The nanobody covered a mostly helical patch on phosphoserine phosphatase from Vibrio, where charged and polar side chains sit beside a small hydrophobic strip. Every structure and outcome here was computed, with binding judged from scored models of the complex rather than measured.

Target sequence: MNVIFDFDNTLLPEESTVEVLKIALSHKKGGDKTMRYLAEIAPRAFAGRATWQEKLIMLRTAMFVTRQTIDQYVASRVDALDPILKETFRSLTDKGVKLHVISGGYTEWIAPLLDAWEIQYDQLTANRFIWLGNRVLSIRPSPLLSSKGKVQVIEQWKSQHKTTGKFIIVGDGSADQDTLRYHASDAFVSAEYFQNNQLPSMERMRRASTPAEVGQHIDHFLTQLSPAA

Starting nanobody (VHH): QVQLQESGGGLVQAGGSLRLSCAASGSGFSIAGMGWYRQAPGKQRELVAHSISGGITEYADSVKGRFTISRDNAKNTVYLQMNSLKPEDTAVYYCNALVRRGSLLYSSYWGQGTQVTVSS

This is the structural model for those sequences.
Amino acid sequence: MNVIFDFDNTLLPEESTVEVLKIALSHKKGGDKTMRYLAEIAPRAFAGRATWQEKLIMLRTAMFVTRQTIDQYVASRVDALDPILKETFRSLTDKGVKLHVISGGYTEWIAPLLDAWEIQYDQLTANRFIWLGNRVLSIRPSPLLSSKGKVQVIEQWKSQHKTTGKFIIVGDGSADQDTLRYHASDAFVSAEYFQNNQLPSMERMRRASTPAEVGQHIDHFLTQLSPAA
Amino acid sequence: QVQLQESGGGLVQAGGSLRLSCAASGSGFSIAGMGWYRQAPGKQRELVAHSISGGITEYADSVKGRFTISRDNAKNTVYLQMNSLKPEDTAVYYCNALVRRGSLLYSSYWGQGTQVTVSS
Repeated sequence: MNVIFDFDNTLLPEESTVEVLKIALSHKKGGDKTMRYLAEIAPRAFAGRATWQEKLIMLRTAMFVTRQTIDQYVASRVDALDPILKETFRSLTDKGVKLHVISGGYTEWIAPLLDAWEIQYDQLTANRFIWLGNRVLSIRPSPLLSSKGKVQVIEQWKSQHKTTGKFIIVGDGSADQDTLRYHASDAFVSAEYFQNNQLPSMERMRRASTPAEVGQHIDHFLTQLSPAA
Repeated sequence: QVQLQESGGGLVQAGGSLRLSCAASGSGFSIAGMGWYRQAPGKQRELVAHSISGGITEYADSVKGRFTISRDNAKNTVYLQMNSLKPEDTAVYYCNALVRRGSLLYSSYWGQGTQVTVSS
């Protein structure tokens, strides 16, 4: 059995890429305008509908991120994981469940934060930057830059035999729900306790209105998806 | 692989001062940031102050103007000067170090904590 966790608004009560960019732009004239413009572009880019000019603006904005930006972000969130969610990871590990993290955020802060929170996991797949010294030069190509990316990553894990068995995904967004819709995952726990995107109901979906309900709904699906003895 | 040793806690009367120190020991690392957190009985651990690479410092609102964080990079040591102490500052104070170990690899380490008790 496998459980996959989204990161933003599932484990961390914010959109991490947005907060990192706020730090990167905090000393730049017009930073607030840039952030508002990115908020308009990002949904189109995620859906594959951004223009080439809009993609260039997103890249140029990412180039303001420095290693110091990352240091500042990670240092300020080293203690941000809800203790109930931390206990859920520990409990699932004790049951022999394989735990994975998939995120459209960036490995540069997700991996250090999972380590700081003492989270044991089997796989982490997230976006990455390409660096020139202490500055971001570019964004490494990845399926996770698009709304279908999580489906593609899970299918790639299966085709490479890195993971086997059923998958339960925990997340707050339509991209997480799409993994169930397109049969990459077998069940979905909608994380609605940091923000609620009001995702439509579907079969093999349960809603967690508190962090404590995440473990409860995972346990329900672990029983439901177990092979008939 | 990285060990943190806190010192400087103790009992002090309200209005008094204490200086906490935390030394990071080990090899093959650089310090991306060091900071102080505290946990009072029955409460969640909270940030007090942190010192980040590049000279950036941040403080909790409840301690601004009273506490000062400083760092000696040669000794990999962070200090917290606590002035004008109040009974509500009573807590176990923990050091945290965020360590960079090569390209994009970070690790976080916690000290064992030091008790600060402020009597009225």

Numbering is sequential along each chain, with no antibody scheme. On the target, the polar part of the patch included R67, Q68, D71 and Q72, and the hydrophobic strip consisted of V74, A75 and V78. The starting nanobody was the first working design.

## Round 1: positions 52 and 106

The binder took I to F at position 52 in CDR2 and Y to L at position 106 in CDR3. I52 had rested against target D71, Q72 and A75, while Y106 hydrogen-bonded to D71 and touched P112. The variant was expected to be a much weaker binder, and it could not be placed reliably. Leucine cannot make the tyrosine's hydrogen bond, and phenylalanine may have crowded the helix, so either could have been responsible.

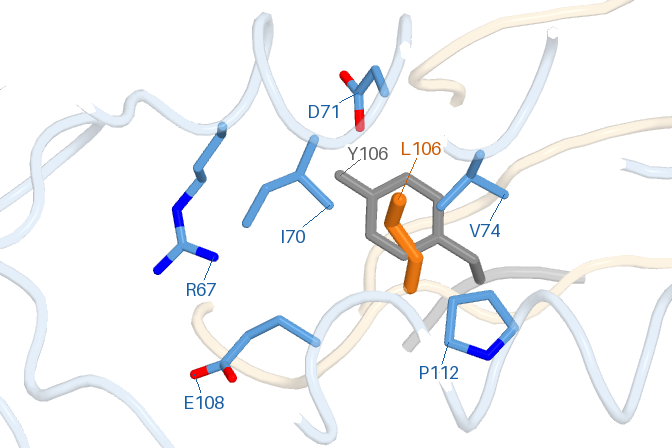
Y to L at position 106, with the old side chain gray, the new one orange and target residues, including D71, V74 and P112, blue. The close-ups each come from a single predicted structure, whose polar contacts are dashed; some don't hold up in repeat predictions, and the text doesn't count them.

## Round 2: positions 96, 100 and 106

Three CDR3 edits came together: N to Q at position 96, R to L at position 100 and Y to H at position 106. N96 had only grazed target V78, whereas R100 formed a salt bridge with D71 and Y106 hydrogen-bonded to it. By the score, the result was far inferior. No dependable pose emerged, perhaps because two partners of the same carboxylate were changed at once.

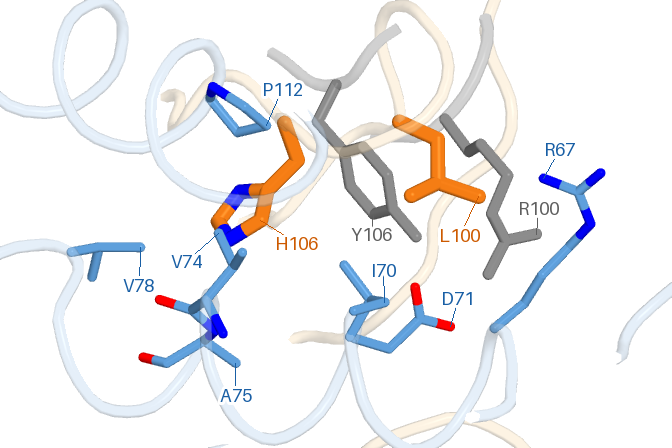
Y to H at position 106 and R to L at position 100, laid onto the earlier pose near target R67, D71 and P112.

## Round 3: positions 32, 54 and 104

Each CDR received an edit: A to H at position 32, G to L at position 54 and L to Y at position 104. A32 had sat against target D71, G54 had brushed Q68, and L104 had leaned on E108. Much weaker binding was expected, and the placement was uncertain. All three side chains grew, so crowding was plausible, though no single edit could be blamed.

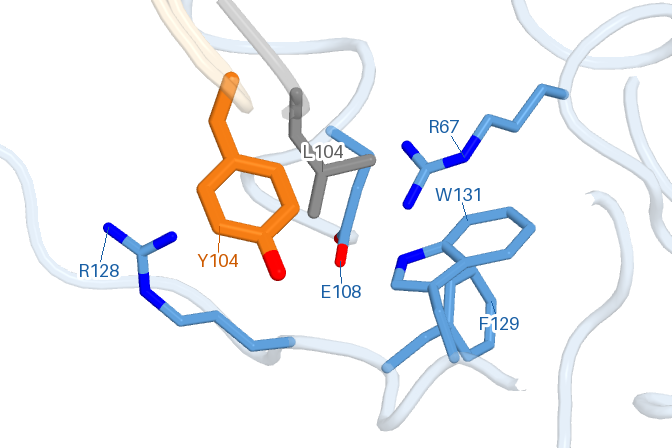
L to Y at position 104, with target R67, E108, R128 and W131.

## Round 4: position 108

The only edit was S to D at position 108, a CDR3 residue that had touched target A116. This variant was far inferior by the score and had no convincing pose. One possible cause was repulsion between the new carboxylate and nearby target D79.

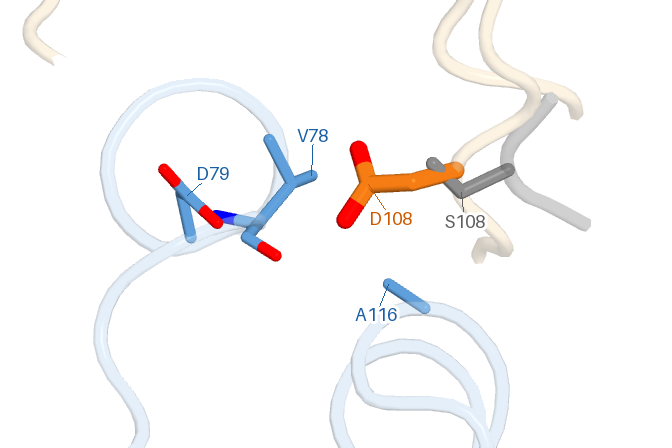
S to D at position 108, overlaid on the earlier pose with target V78, D79 and A116.

## Round 5: positions 32, 53 and 54

This round combined A to R at position 32, S to V at position 53 and G to N at position 54. A32 had contacted target D71, S53 had hydrogen-bonded to it, and G54 lay at the edge of Q68. The nanobody was expected to be a far weaker binder, with no trustworthy contacts to inspect. Arginine complements aspartate in charge but may not have fitted an alanine's space, and valine removed a bonding hydroxyl.

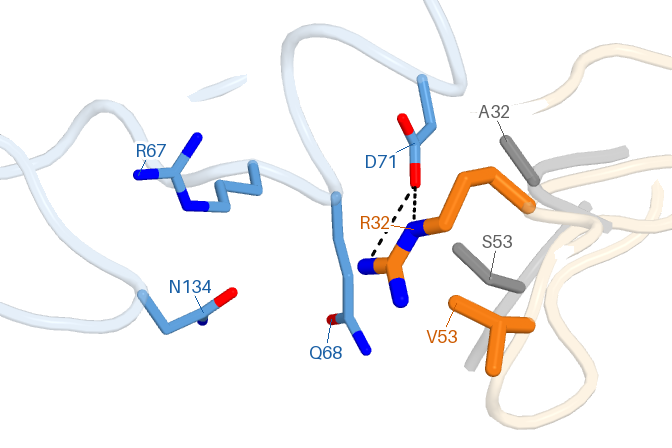
A to R at position 32 and S to V at position 53, near target R67, Q68 and D71.

## Round 6: position 33

G to A at position 33 added a methyl group to a CDR1 residue with no consistent target contact. The variant was superior by the score and became the working design. A33 lightly touched target A75, the backbone of binder S53 gained a hydrogen bond to Q68, and binder W110 lost contact with V78. The methyl may have filled a small gap or steadied the backbone, since alanine allows fewer conformations than glycine.

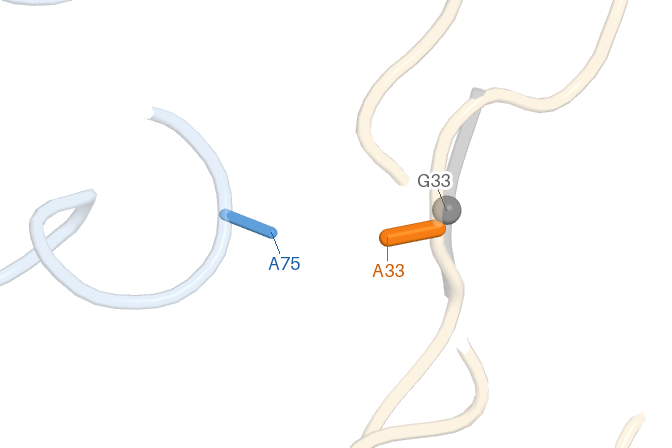
G to A at position 33, beside target A75.

## Round 7: position 108

Next came S to Q at position 108, where serine still touched target A116. A weaker binder was expected, and the edit was dropped. Q108 lay against target V78 instead, while binder H50 lost its hydrogen bond to the A75 backbone and its contact with S76, and binder W110 left D79. The longer side chain may have nudged this edge of the interface out of place.

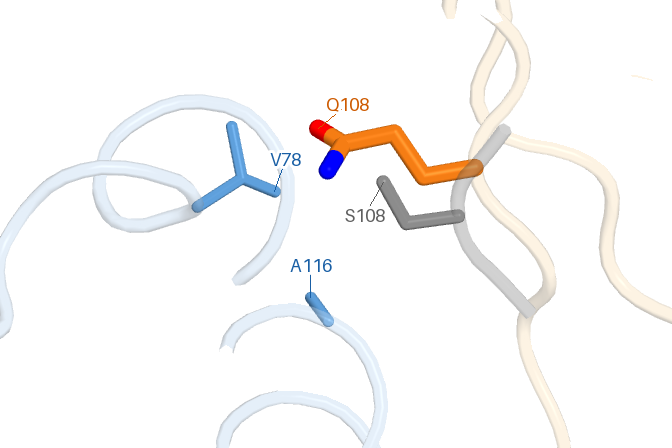
S to Q at position 108, with target V78 and A116.

## Round 8: positions 53 and 108

S to T at position 53 was paired with S to Q at position 108. S53 had hydrogen-bonded to target D71 and, through its backbone, to Q68, and S108 had touched A116. The pair proved far inferior by the score, leaving the pose unresolved. Glutamine alone had cost less, which suggested that threonine's extra methyl was awkward in this setting.

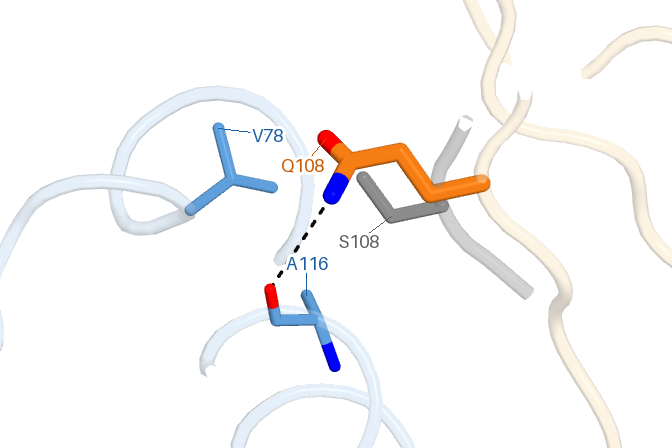
S to Q at position 108 in the double variant, with target V78 and A116.

## Round 9: positions 53, 58 and 98

The edits were S to A at position 53, E to S at position 58 and L to F at position 98. In CDR2, S53 had hydrogen-bonded to target Q68 and D71, and E58 to Q72. In CDR3, L98 had covered V74 and A75. This combination was expected to be a stronger binder, and all three edits were carried forward.

The pose shifted. F98 spanned target V74, A75 and V78, A53 met Q72, and S58 had no regular partner. Binder I52 settled against A75 and S76, while binder R100 came close to the like-charged R67. Binder R45 lost its salt bridge to D79, and binder H50 lost its hold on A75. A broad ring on the hydrophobic strip was an appealing explanation, but no variant isolated that edit.

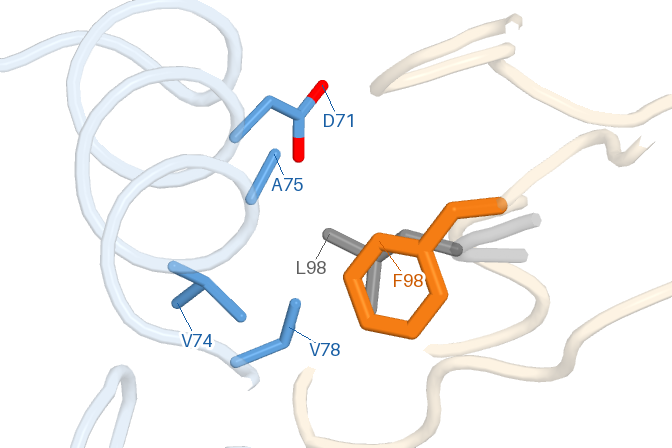
L to F at position 98, with target D71, V74, A75 and V78.

## Round 10: position 108

S to Q at position 108 was applied to the new working design, in which the serine had no stable target contact. It was inferior by the score. Glutamine found no lasting partner either, so the contacts did not explain the drop.

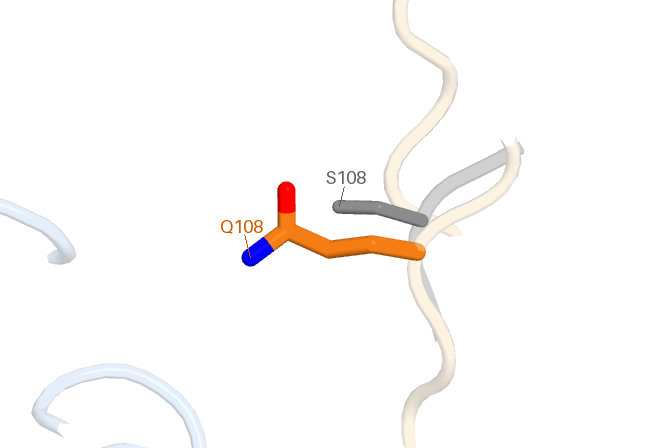
S to Q at position 108, with no target residue close enough to draw.

## Round 11: position 100

R to Q at position 100 replaced an arginine that lay against target R67 and D71 and formed a salt bridge with the latter. The expected result was a much weaker binder, and the model gave no reliable placement. Glutamine removed the charge, so the attraction to D71 had probably been worth more than any repulsion from R67.

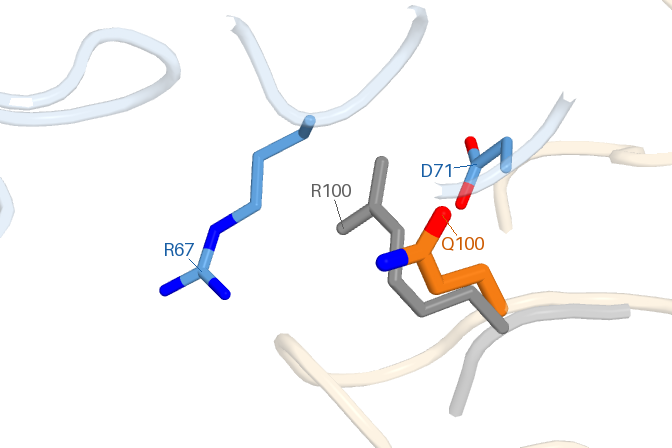
R to Q at position 100, laid onto the earlier pose with target R67 and D71.

## Round 12: position 30

In CDR1, S to D at position 30 changed a serine that hydrogen-bonded to target D71 in the working design. The score put this variant far below the working design, and its pose was uncertain. Exchanging a hydroxyl donor for a carboxylate likely turned attraction to D71 into repulsion.

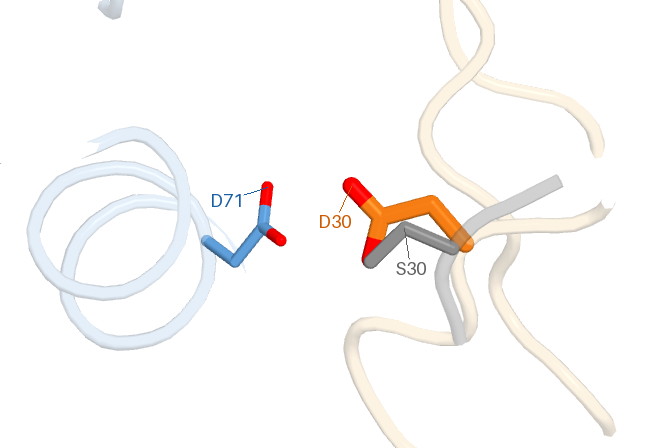
S to D at position 30, overlaid on the earlier pose beside target D71.

## Round 13: positions 52 and 100

I to M at position 52 accompanied R to N at position 100. I52 had lain across target Q72, A75 and S76, and R100 had touched R67 and paired with D71. Binding was expected to be much weaker, and no clear pose was found. Losing the salt bridge could have been enough, as round 11 suggested, so methionine's own effect remained unknown.

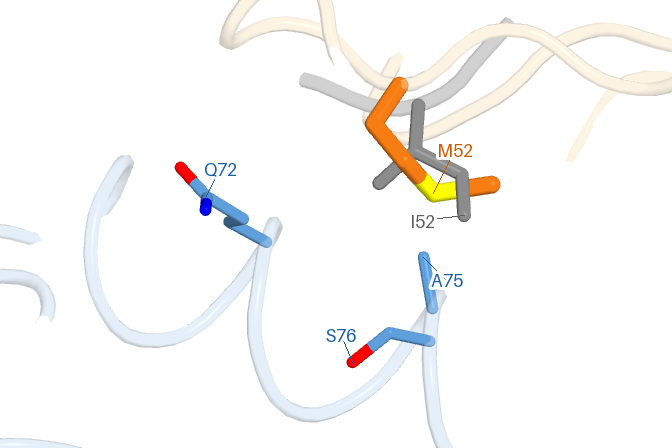
I to M at position 52, placed on the earlier pose with target Q72, A75 and S76.

## Round 14: positions 30 and 98

S to D at position 30 was combined with F to N at position 98. S30 had hydrogen-bonded to target D71, and F98 had covered V74, A75 and V78. The variant was far inferior by the score.

In a shifted pose, D30 had no persistent contact and N98 only skimmed the strip. Binder framework residues Y37 and R45 regained contacts around target A75, V78 and D79, but binder I52 came away from A75 and S76, and A53 from Q72. A small polar amide probably suited the strip poorly, although D30 had already been very costly alone.

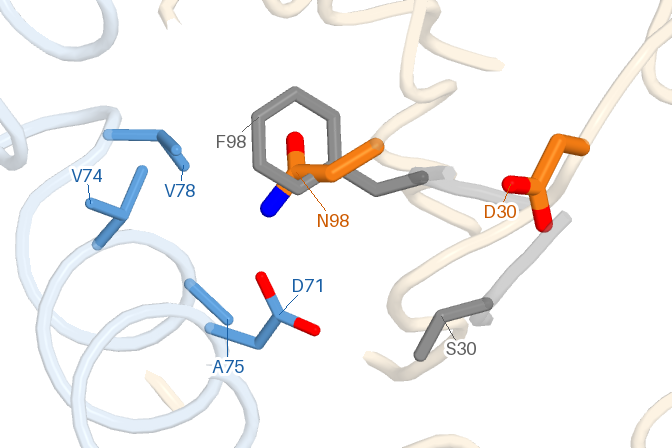
F to N at position 98 and S to D at position 30, with target D71, V74, A75 and V78.

## Round 15: positions 30, 32 and 98

This variant carried S to R at position 30, A to L at position 32 and F to Y at position 98. S30 and A32 had both contacted target D71, and F98 had rested on the hydrophobic strip. It was expected to be a far weaker binder and could not be positioned with confidence. The larger CDR1 residues may have crowded D71, or tyrosine may have buried a hydroxyl without a partner.

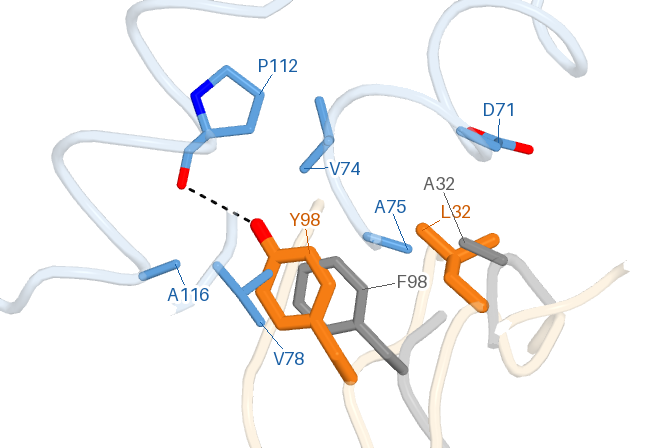
F to Y at position 98 and A to L at position 32, with target D71, V74, A75 and V78.

## Round 16: positions 53 and 103

A to T at position 53 came with S to D at position 103 in CDR3. A53 had touched target Q72, and S103 had hydrogen-bonded to R67. The pair was superior by the score, and both edits were kept.

T53 hydrogen-bonded to target Q68 and fitted against Q68, D71 and Q72. D103 made a backbone hydrogen bond to R67 and salt bridges with both R67 and R128, a natural setting for a carboxylate. Either edit could have supplied the gain. Threonine at position 53 had also appeared in the poor variant of round 8, so its value may have depended on the pose and accompanying edits.

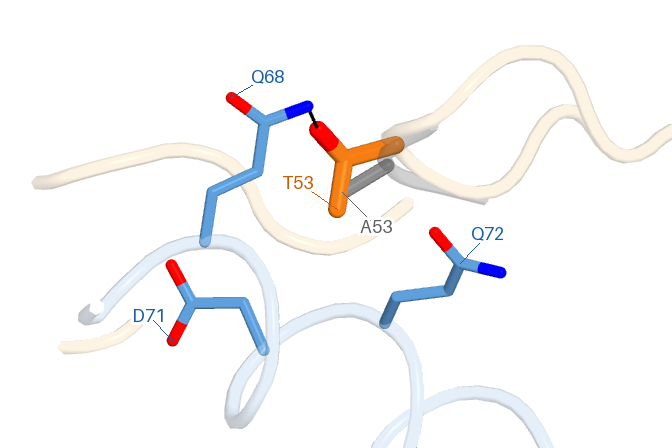
A to T at position 53, with target Q68, D71 and Q72.

## The final design and what the target favored

The round 16 design was the best overall and was expected to be a much stronger binder than the start. Its net edits were G to A at position 33, S to T at position 53, E to S at position 58, L to F at position 98 and S to D at position 103.

Final nanobody: QVQLQESGGGLVQAGGSLRLSCAASGSGFSIAAMGWYRQAPGKQRELVAHSITGGITSYADSVKGRFTISRDNAKNTVYLQMNSLKPEDTAVYYCNAFVRRGDLLYSSYWGQGTQVTVSS

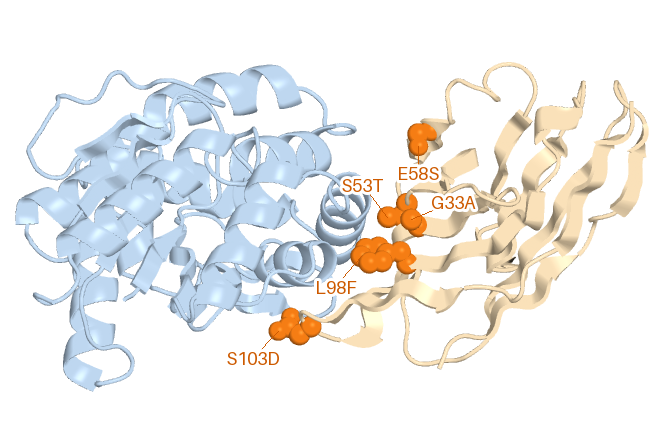
The whole final complex, with the target pale blue, the binder pale orange and side chains that differ from the start as orange spheres.

The predictions favored a binder built around target D71, with a positive charge at position 100, a hydrogen-bonding tyrosine at 106 and a small residue at 32. Of these, only R100 was tested alone. They also favored nonpolar cover for target V74, A75 and V78 from phenylalanine at 98, alanine over glycine at 33 and, in the final pose, threonine at 53 together with an acid at 103 facing target R67 and R128. Binder I52 and I56 completed the packing around target Q72, and binder L104 lay against T107, E108 and R128.

The predictions disfavored acids at binder positions 30 and 108, near the target's own aspartates, as well as glutamine at 108 and loss of the charge at 100. Bulky residues at 32, more polar ones at 98 and replacements for Y106 also looked best avoided, although that evidence came only from combined edits.